# A nanobody against a cyanobacterial DUF2690 domain-containing protein

The target is a DUF2690 domain-containing protein from Cyanophyceae, a family named for a domain of unknown function. The sequence used may be one domain of it.

Target sequence: MKYSQFCSIGLLAALSIGLSFSSAEETLADDPQCRGASCTDRNPVEFRCDQDAVVDEEIRKSVYRRQDSEQPQEIIIQRMYSPSCQANWTRAYIPSETYLFMRQDLSNGEQPTYGLVYVTGTGYFWADSNMSSSEVTNQACVSLSTGVWFWYDRYCTIFD

The binder is a nanobody, a single antibody domain that meets its target mainly through three loops, CDR1, CDR2 and CDR3.

Starting nanobody: QVQLVESGGGLVQAGGSLRLSCAASGRTFDIIAMGWFRQAPGKEREFVAVVEVTRGITDYAHSVKGRFTISRDNAKNTVYLQMNSLKPEDTAVYYCAVTVLGSPTRTFAYWGQGTQVTVSS

Folding the sequences together gives this model.
Amino acid sequence: MKYSQFCSIGLLAALSIGLSFSSAEETLADDPQCRGASCTDRNPVEFRCDQDAVVDEEIRKSVYRRQDSEQPQEIIIQRMYSPSCQANWTRAYIPSETYLFMRQDLSNGEQPTYGLVYVTGTGYFWADSNMSSSEVTNQACVSLSTGVWFWYDRYCTIFD
Amino acid sequence: QVQLVESGGGLVQAGGSLRLSCAASGRTFDIIAMGWFRQAPGKEREFVAVVEVTRGITDYAHSVKGRFTISRDNAKNTVYLQMNSLKPEDTAVYYCAVTVLGSPTRTFAYWGQGTQVTVSS
């Protein structure tokens, strides 16, 4: 304990000195490592936001990418929510060459992108974006490469 | 919103070289490709070169391949066009442009004001 910071000074609790203790880096390692805006662009697993995450919105879209398949395939887009982190991110079932991200709907009319992740792989697979604050109206998004030059098609949940 | 500022244009003799720069500022996290276009008097604007941010993949107009090189400095959000072996037909206003994530159209969303390149014979 740094400088014996465990509070054996219960008598001094009358002091407004907050009990100051550097107990337990293990305790800090178990807590969520960000909240709201501080989660922006951070990985949900690395920051322990995935442990209490739930799907709070989901859409499904039929897409056709000739480079992937001879027939239409279904993508799934989920908005994840972590109550402990107060953060959202995109979880999606999507093909290679896809961006996953969150968009916010700010009061000034701007809709910035956060939590951007680009994925490659074989076939269709599940992947996650990085996070955005849940304290701002937002939507979960993916952008799929069209296979033509640098163009992408975007699919998003609603803003809420 | 992304703002683009070009520099490096000027007058050069045929066979010479110039290096154009384009610095992006503002919401640069959304940029997925940065490129160069040019427009000569009386002609339509034409593609010159592009680099994709994520994979670093480049593409060039046939007329400049082998002579021009596009590159990017991620730390500065700056794209460069190294133009070697310049010809009089390279004379044009050169524009920097970016494609951003989230645009619903297949367009370059933001453009600079342009920089003049003049190649004398």
């Amino acid at each position: 304990m740094k400088y014996s910071q465990f509070c054996s000074i219960g008598l001094l609790a009358a002091l407004s000195i907050g009990l100051s203790f550097s107990s337990a880096e293990e305790t800090l390692a178990d807590d969520p490592q960000c909240r709201g805006a501080s989660c922006t662009d951070r990985n949900p697993v690395e920051f322990r936001c995935d442990q209490d995450a739930v799907v709070d919105e989901e859409i499904r879209k039929s897409v056709y990418r000739r480079q992937d398949s001879e027939q239409p395939q279904e993508i799934i887009i989920q908005r994840m929510y972590s109550p402990s982190c107060q953060a959202n991110w995109t979880r999606a079932y999507i093909p290679s060459e896809t961006y996953l991200f969150m968009r916010q709907d700010l009061s000034n009319g701007e809709q910035p992108t956060y939590g951007l992740v680009y994925v490659t792989g074989t076939g269709y697979f599940w992947a996650d974006s990085n996070m955005s604050s849940s304290e701002v109206t937002n939507q979960a998004c993916v952008s799929l490469s069209t296979g033509v030059w640098f163009w992408y098609d975007r699919y998003c949940t609603i803003f809420d | 919103q992304v703002q683009l500022v070009e520099s490096g244009g000027g007058l050069v003799q045929a066979g010479g070289s110039l290096r154009l720069s384009c610095a992006a500022s503002g919401r640069t996290f959304d940029i997925i490709a940065m490129g160069w276009f040019r427009q000569a008097p009386g002609k339509e604007r034409e593609f010159v070169a592009v680099v994709e941010v994520t994979r670093g993949i480049t593409d060039y107009a046939h007329s400049v391949k082998g002579r021009f090189t596009i590159s990017r400095d991620n730390a500065k959000n700056t794209v460069y066009l190294q133009m070697n072996s310049l010809k009089p037909e390279d004379t044009a206003v050169y524009y920097c442009a970016v494609t951003v994530l989230g645009s619903p159209t297949r367009t370059f969303a933001y453009w600079g004001q342009g920089t003049q390149v003049t190649v004398s014979s």

Numbering simply counts along each chain. Every structure and every outcome described here was computed; nothing was measured in an assay.

The target site is strongly aromatic. Strand residues Y99, F101, Y118 and Y152 lie near loop residues Y114, W149, F150 and W151. Polar and charged groups border them: E97, T113, D153 and R154. In the starting model, CDR1 reached the loop around T113, CDR2 covered Y99, Y118, W149 and F150, and CDR3 ran from F101 and L116 to D153.

## CDR3 across the strands and W151

The first design combined G102L and R106L, both in CDR3, and predicted binding was far weaker. The binder's G102 had made a hydrogen bond through its backbone to the target's R154, while R106 lay against W151 and formed a salt bridge with D153. The model could not place the new loop reliably. Leucine has no charge to pair with D153, a likely part of the problem, but the two mutations were not separated. The starting design remained the best.

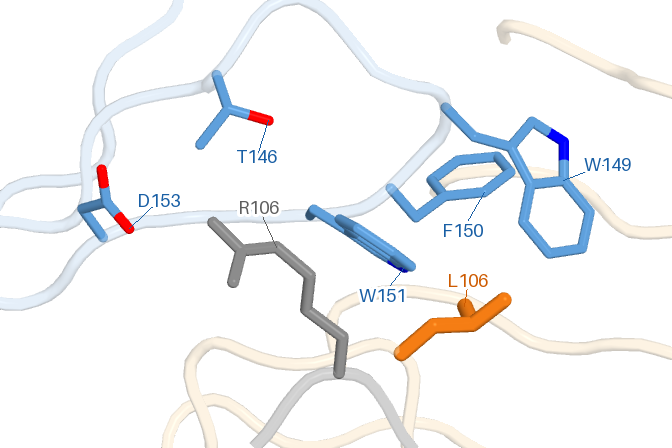
R106L in close-up, with the old side chain gray, the new one orange and the target's T146, W149, F150, W151 and D153 blue. In every panel, a dashed line is a polar contact in that particular model; the text goes by what most predictions agree on, which may be fewer bonds.

L101F came next, alone, and scored far below the best design so far. L101 had nestled among the target's Y99, F101 and L116. With phenylalanine there, no reliable placement emerged, perhaps because the larger ring was hard to accommodate. L101 stayed.

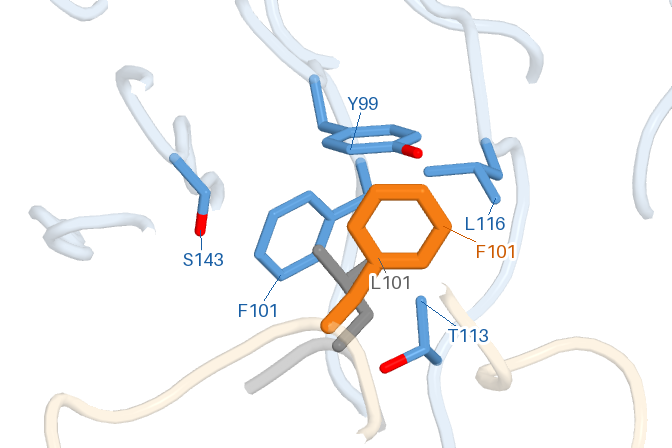
L101F laid onto the earlier design's pose, with the target's Y99, F101, T113, L116 and S143.

Another design joined R55L in CDR2 to R106Y in CDR3. It was far less likely to bind, by the model, and again had no dependable pose. R55 had only grazed E97, Y118, F150 and Y152, whereas R106 had held D153 and W151. Both mutations removed a positive charge near an acidic target residue, which may have hurt, though their shares are unknown. Neither was kept.

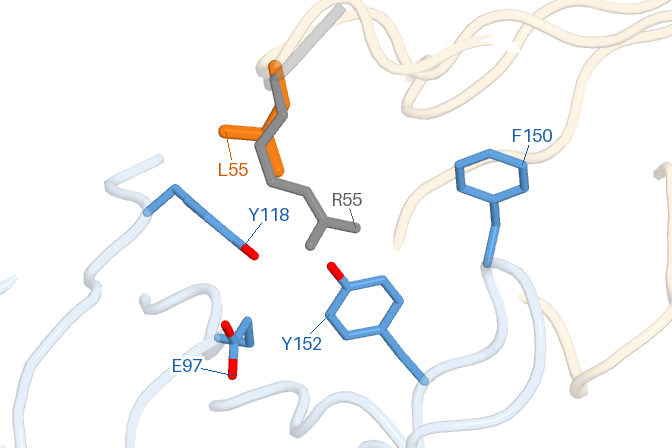
R55L laid onto the earlier design's pose, with the target's E97, Y118, F150 and Y152.

## The CDR1 edge and position 101

R27P was then tested together with L101F, and predicted binding was weaker than for the best design so far. R27 had touched P112 and Y114, and its side chain had bonded to the backbone of T113; P27 held no lasting contact. F101 kept all the contacts of L101 and added a backbone hydrogen bond to R154, but I32 lost Y99. Proline cannot replace arginine's polar reach, one possible reason for the drop. The starting design still led.

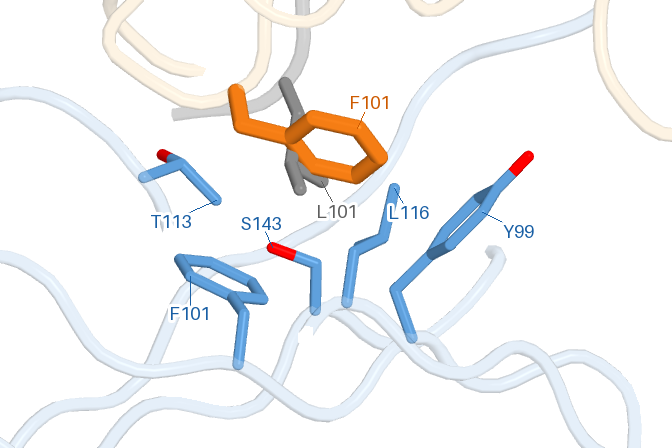
L101F in the design that also carried R27P, with the target's Y99, F101, T113, L116 and S143.

R27L, on its own, scored about level with the best design so far. Leucine lost every steady contact that R27 had made with P112, T113 and Y114. In this setting, then, those contacts seemed to add little to the prediction. Without a gain, the mutation was not carried forward.

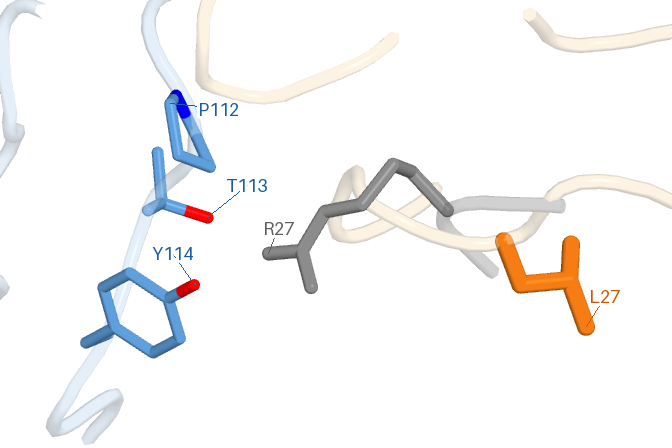
R27L in close-up, with the target's P112, T113 and Y114.

A further design brought together F29S in CDR1 and L101V in CDR3, and it scored above the best design so far. F29 had rested on Y114 and L116; S29 only brushed L116. V101 held on to Y99, F101 and L116 and also met T113. A compact, greasy side chain probably suits this pocket, although the gain cannot be assigned to either mutation. Both were carried forward.

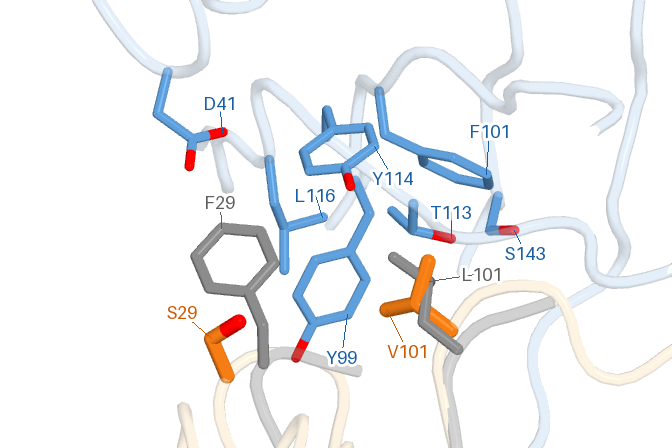
F29S and L101V in close-up, with the target's D41, Y99, F101, T113, Y114, L116 and S143.

## CDR2 over Y99 and Y118

The next mutation was T54E, and predicted binding was stronger. T54 had hydrogen-bonded to Y99 and touched Y118. E54 gave up that bond but lay against both tyrosines. Its longer side chain may cover them better, though the contacts explain only part of the gain. As the sole change, T54E earned the credit and was kept.

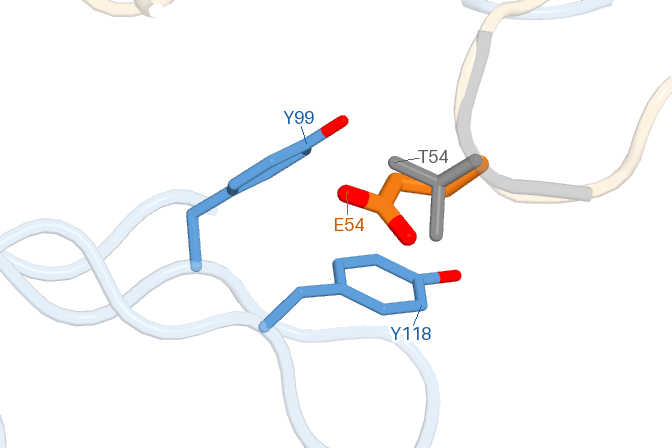
T54E in close-up, with the target's Y99 and Y118.

I32F in CDR1 was paired with V50P in CDR2, and the result fell far below the best design so far. F32 still met Y99 and Y152, as I32 had. P50 kept F150 but lost W149, and T99 in CDR3 also lost F150. The thinner contact with these aromatic residues may have contributed. Both mutations were dropped.

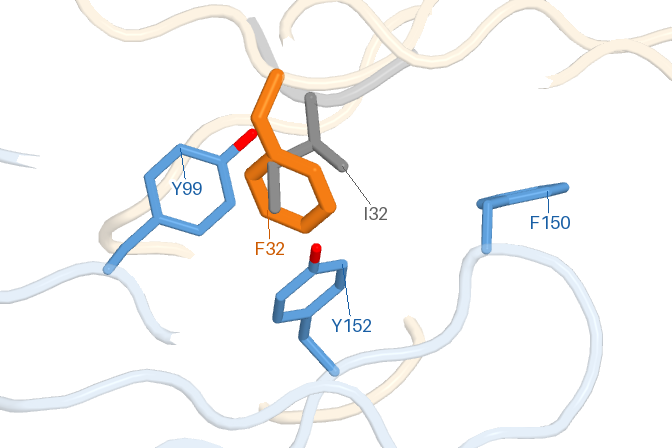
I32F in close-up, with the target's Y99, F150 and Y152.

## CDR3 from F101 to D153

T99R and V101M, both in CDR3, were tried together, and the design was far less likely to bind, by the model. M101 kept all the partners of V101, reached S143 and gained a backbone hydrogen bond to T113. R99, however, scarcely met F150, which T99 had touched, and I32, A33 and F47 lost Y152, F150 and W149 respectively. Two larger side chains may have disturbed the wider fit. V101 and T99 stayed.

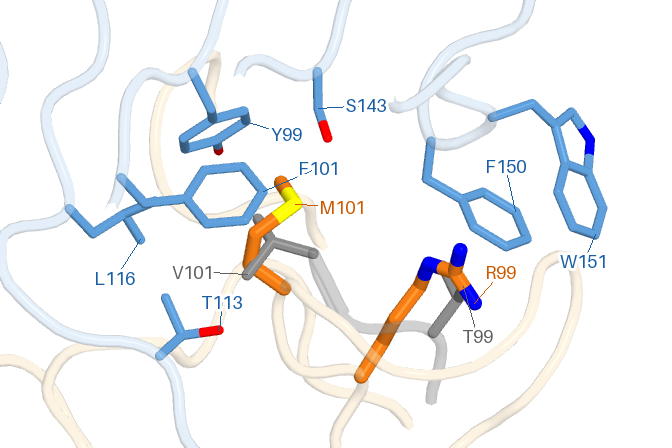
T99R and V101M in close-up, with the target's Y99, F101, T113, L116, S143, F150 and W151.

R27Q in CDR1 accompanied R106D in CDR3, and predicted binding was weaker. Q27 lost the bond to T113's backbone and only skimmed P112. D106 still packed against W151 and hydrogen-bonded to it, but the salt bridge was gone. An acid facing the target's D153 would be expected to repel it. T105 gained a side-chain bond to the backbone of Y152, which did not rescue the score. The best design was unchanged.

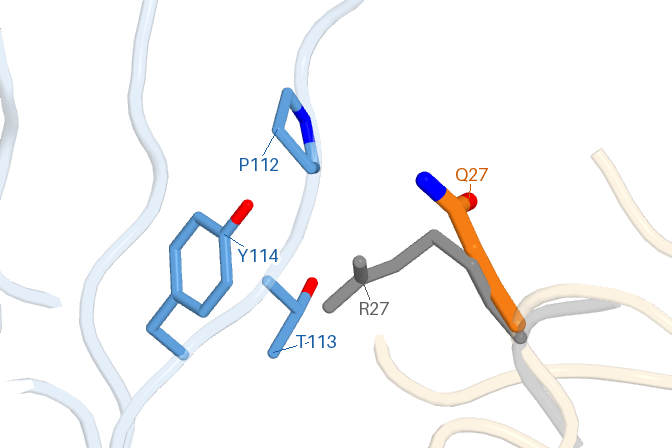
R27Q in close-up, with the target's P112, T113 and Y114.

D30N and R106K formed another pair, and it too scored below the best design so far. N30 kept its contact with T113 and added a side-chain hydrogen bond to that residue's backbone; R55 gained one to the backbone of W149. K106 still lay on W151 but had no salt bridge with D153. Positive charge alone may therefore not be enough at 106. Neither mutation was adopted.

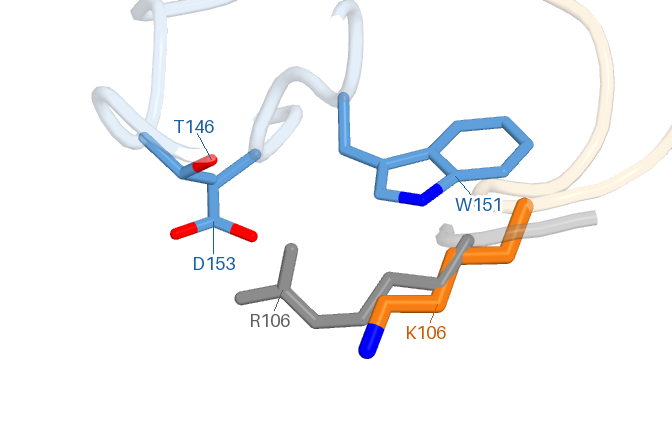
R106K in close-up, with the target's T146, W151 and D153.

## The arginines and CDR2

One design exchanged two arginines for tyrosines, R27Y and R55Y, and was predicted to bind far more weakly. R27 had been bonded to T113's backbone and in contact with Y114, while R55 lay against E97. No trustworthy arrangement was found for the new version. Losing the positive charge beside E97 may have mattered, but the pair leaves this open. Both arginines were retained.

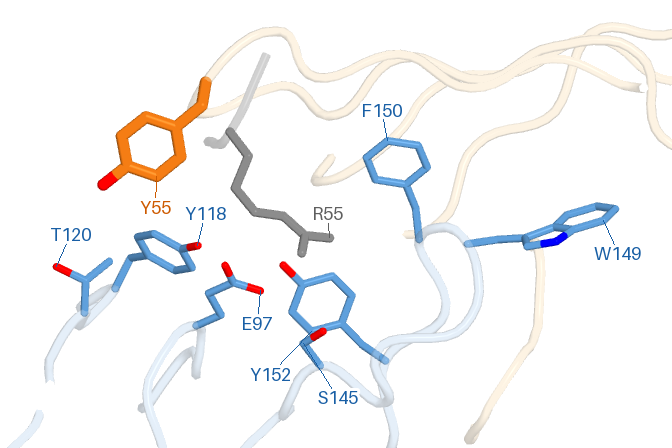
R55Y in close-up, with the target's E97, Y118, T120, S145, W149, F150 and Y152.

Within CDR2, E54F was combined with D59N, and predicted binding was far weaker. F54 still covered Y99 and Y118, so contact there was not the evident fault. N59 lost the hydrogen bond and packing that D59 had made with W149. A33 and V50 also let go of F150 and W149, and E52 lost its bond to Y152, though R55 gained Y118. The weakened hold on the aromatic residues may explain the result. E54 and D59 stayed.

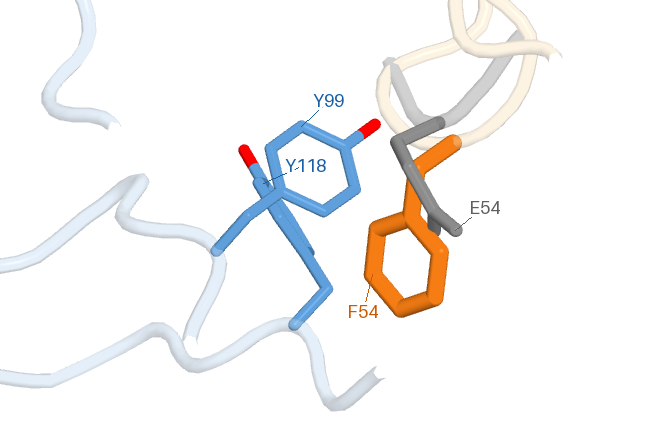
E54F in close-up, with the target's Y99 and Y118.

## CDR1 and CDR3 from T113 to R154

S29I in CDR1 and T105I in CDR3 were introduced together, and the design scored below the best so far. I29 only grazed L116, just as S29 had. I105 touched Y152 and R154 lightly and no longer met D153; R55 gained a side-chain bond to the backbone of W149. A greasy residue may be poorly suited beside D153 and R154, but the contacts hardly settle the matter. Neither isoleucine was kept.

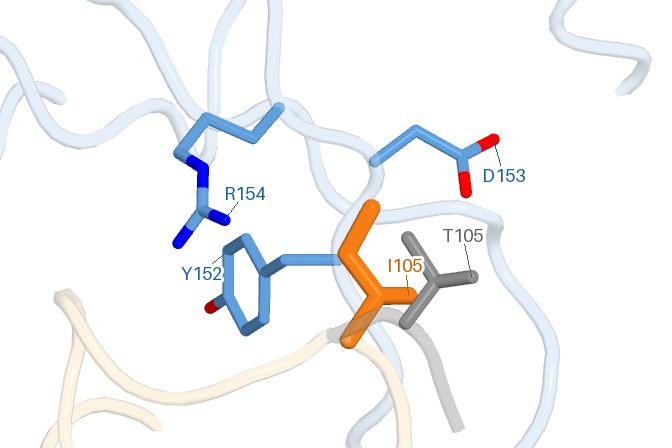
T105I in close-up, with the target's Y152, D153 and R154.

R27F, tested alone, gave weaker predicted binding. F27 had no lasting contact, whereas R27 had bonded to T113's backbone and touched Y114. Neighboring T28 and S29 picked up hydrogen bonds to T113, but T99 lost F150. Phenylalanine cannot supply arginine's polar contact, a plausible cost here, even though leucine lost the same contact in the starting design with little effect. R27 remained.

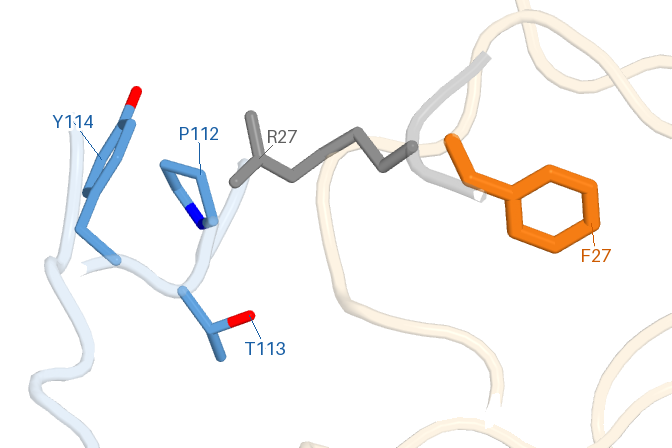
R27F in close-up, with the target's P112, T113 and Y114.

I32M in CDR1 was joined with T105S in CDR3, and predicted binding was stronger. M32 kept Y99 and Y152. S105 settled against D153, and its side chain bonded to the backbone of R154, where T105 had only grazed the surface. E52 gained Y152 and G102 a backbone bond to R103, while R27 lost Y114 and T99 lost F150. A small polar residue seems to fit beside D153, but the two mutations were not tested apart. Both were carried forward.

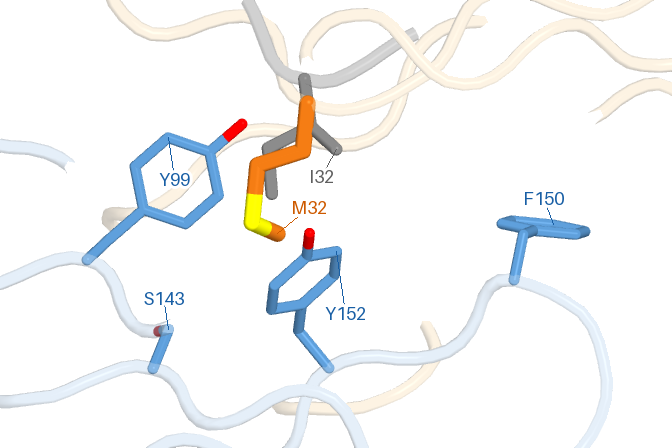
I32M in close-up, with the target's Y99, S143, F150 and Y152.

S103Q and S105A, both in CDR3, were then combined, and the design was less likely to bind, by the model. Q103 preserved the backbone hydrogen bond to R154 that S103 had made. A105 only brushed Y152, D153 and R154. Alanine has no hydroxyl to replace serine's side-chain bond, a likely contributor, and a new bond from R55 to S145 did not make up the difference. Both serines stayed.

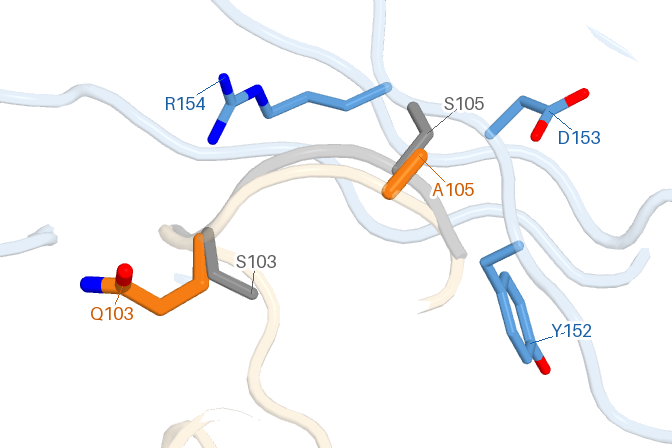
S103Q and S105A in close-up, with the target's Y152, D153 and R154.

## The complete interface

The overall best design carried F29S, I32M, T54E, L101V and T105S. Its predicted binding was far stronger than that of the starting nanobody, and the model placed its interface with confidence.

Final nanobody: QVQLVESGGGLVQAGGSLRLSCAASGRTSDIMAMGWFRQAPGKEREFVAVVEVERGITDYAHSVKGRFTISRDNAKNTVYLQMNSLKPEDTAVYYCAVTVVGSPSRTFAYWGQGTQVTVSS

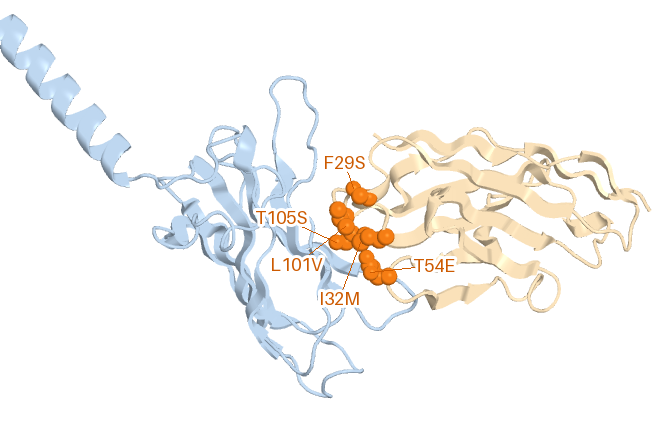
The whole final complex, with the target pale blue, the binder pale orange and the side chains that differ from the start shown as orange spheres.

## What this target wants from a binder

The predictions favor a binder that covers the aromatic surface and answers the charges at its rim. At 101, between Y99, F101 and L116, they favor a compact aliphatic side chain. Valine came with a gain, though alongside F29S; phenylalanine did poorly alone and in a pair, and methionine failed only in company with T99R.

At 106, arginine is the safest choice, packing on W151 and pairing with D153. Leucine, tyrosine, aspartate and lysine all accompanied losses, always beside another mutation. At 105, a small side chain with a hydroxyl looks best: serine was in a winning pair, isoleucine and alanine in losing ones.

In CDR2, glutamate at 54 has the clearest support, since it was tested alone. Keeping D59 near W149 and R55 near E97 and Y152 is prudent, though their replacements were never isolated. At 32, methionine suits Y99 and Y152, with its share of the gain unknown.

R27 is more conditional. Leucine was tolerated at the start, but phenylalanine weakened a later design, so arginine is a reasonable default. Above all, the predictions advise against giving up the charge pairing at D153 or crowding the pocket around position 101. Keeping a contact is not enough by itself: several weaker designs retained most of theirs.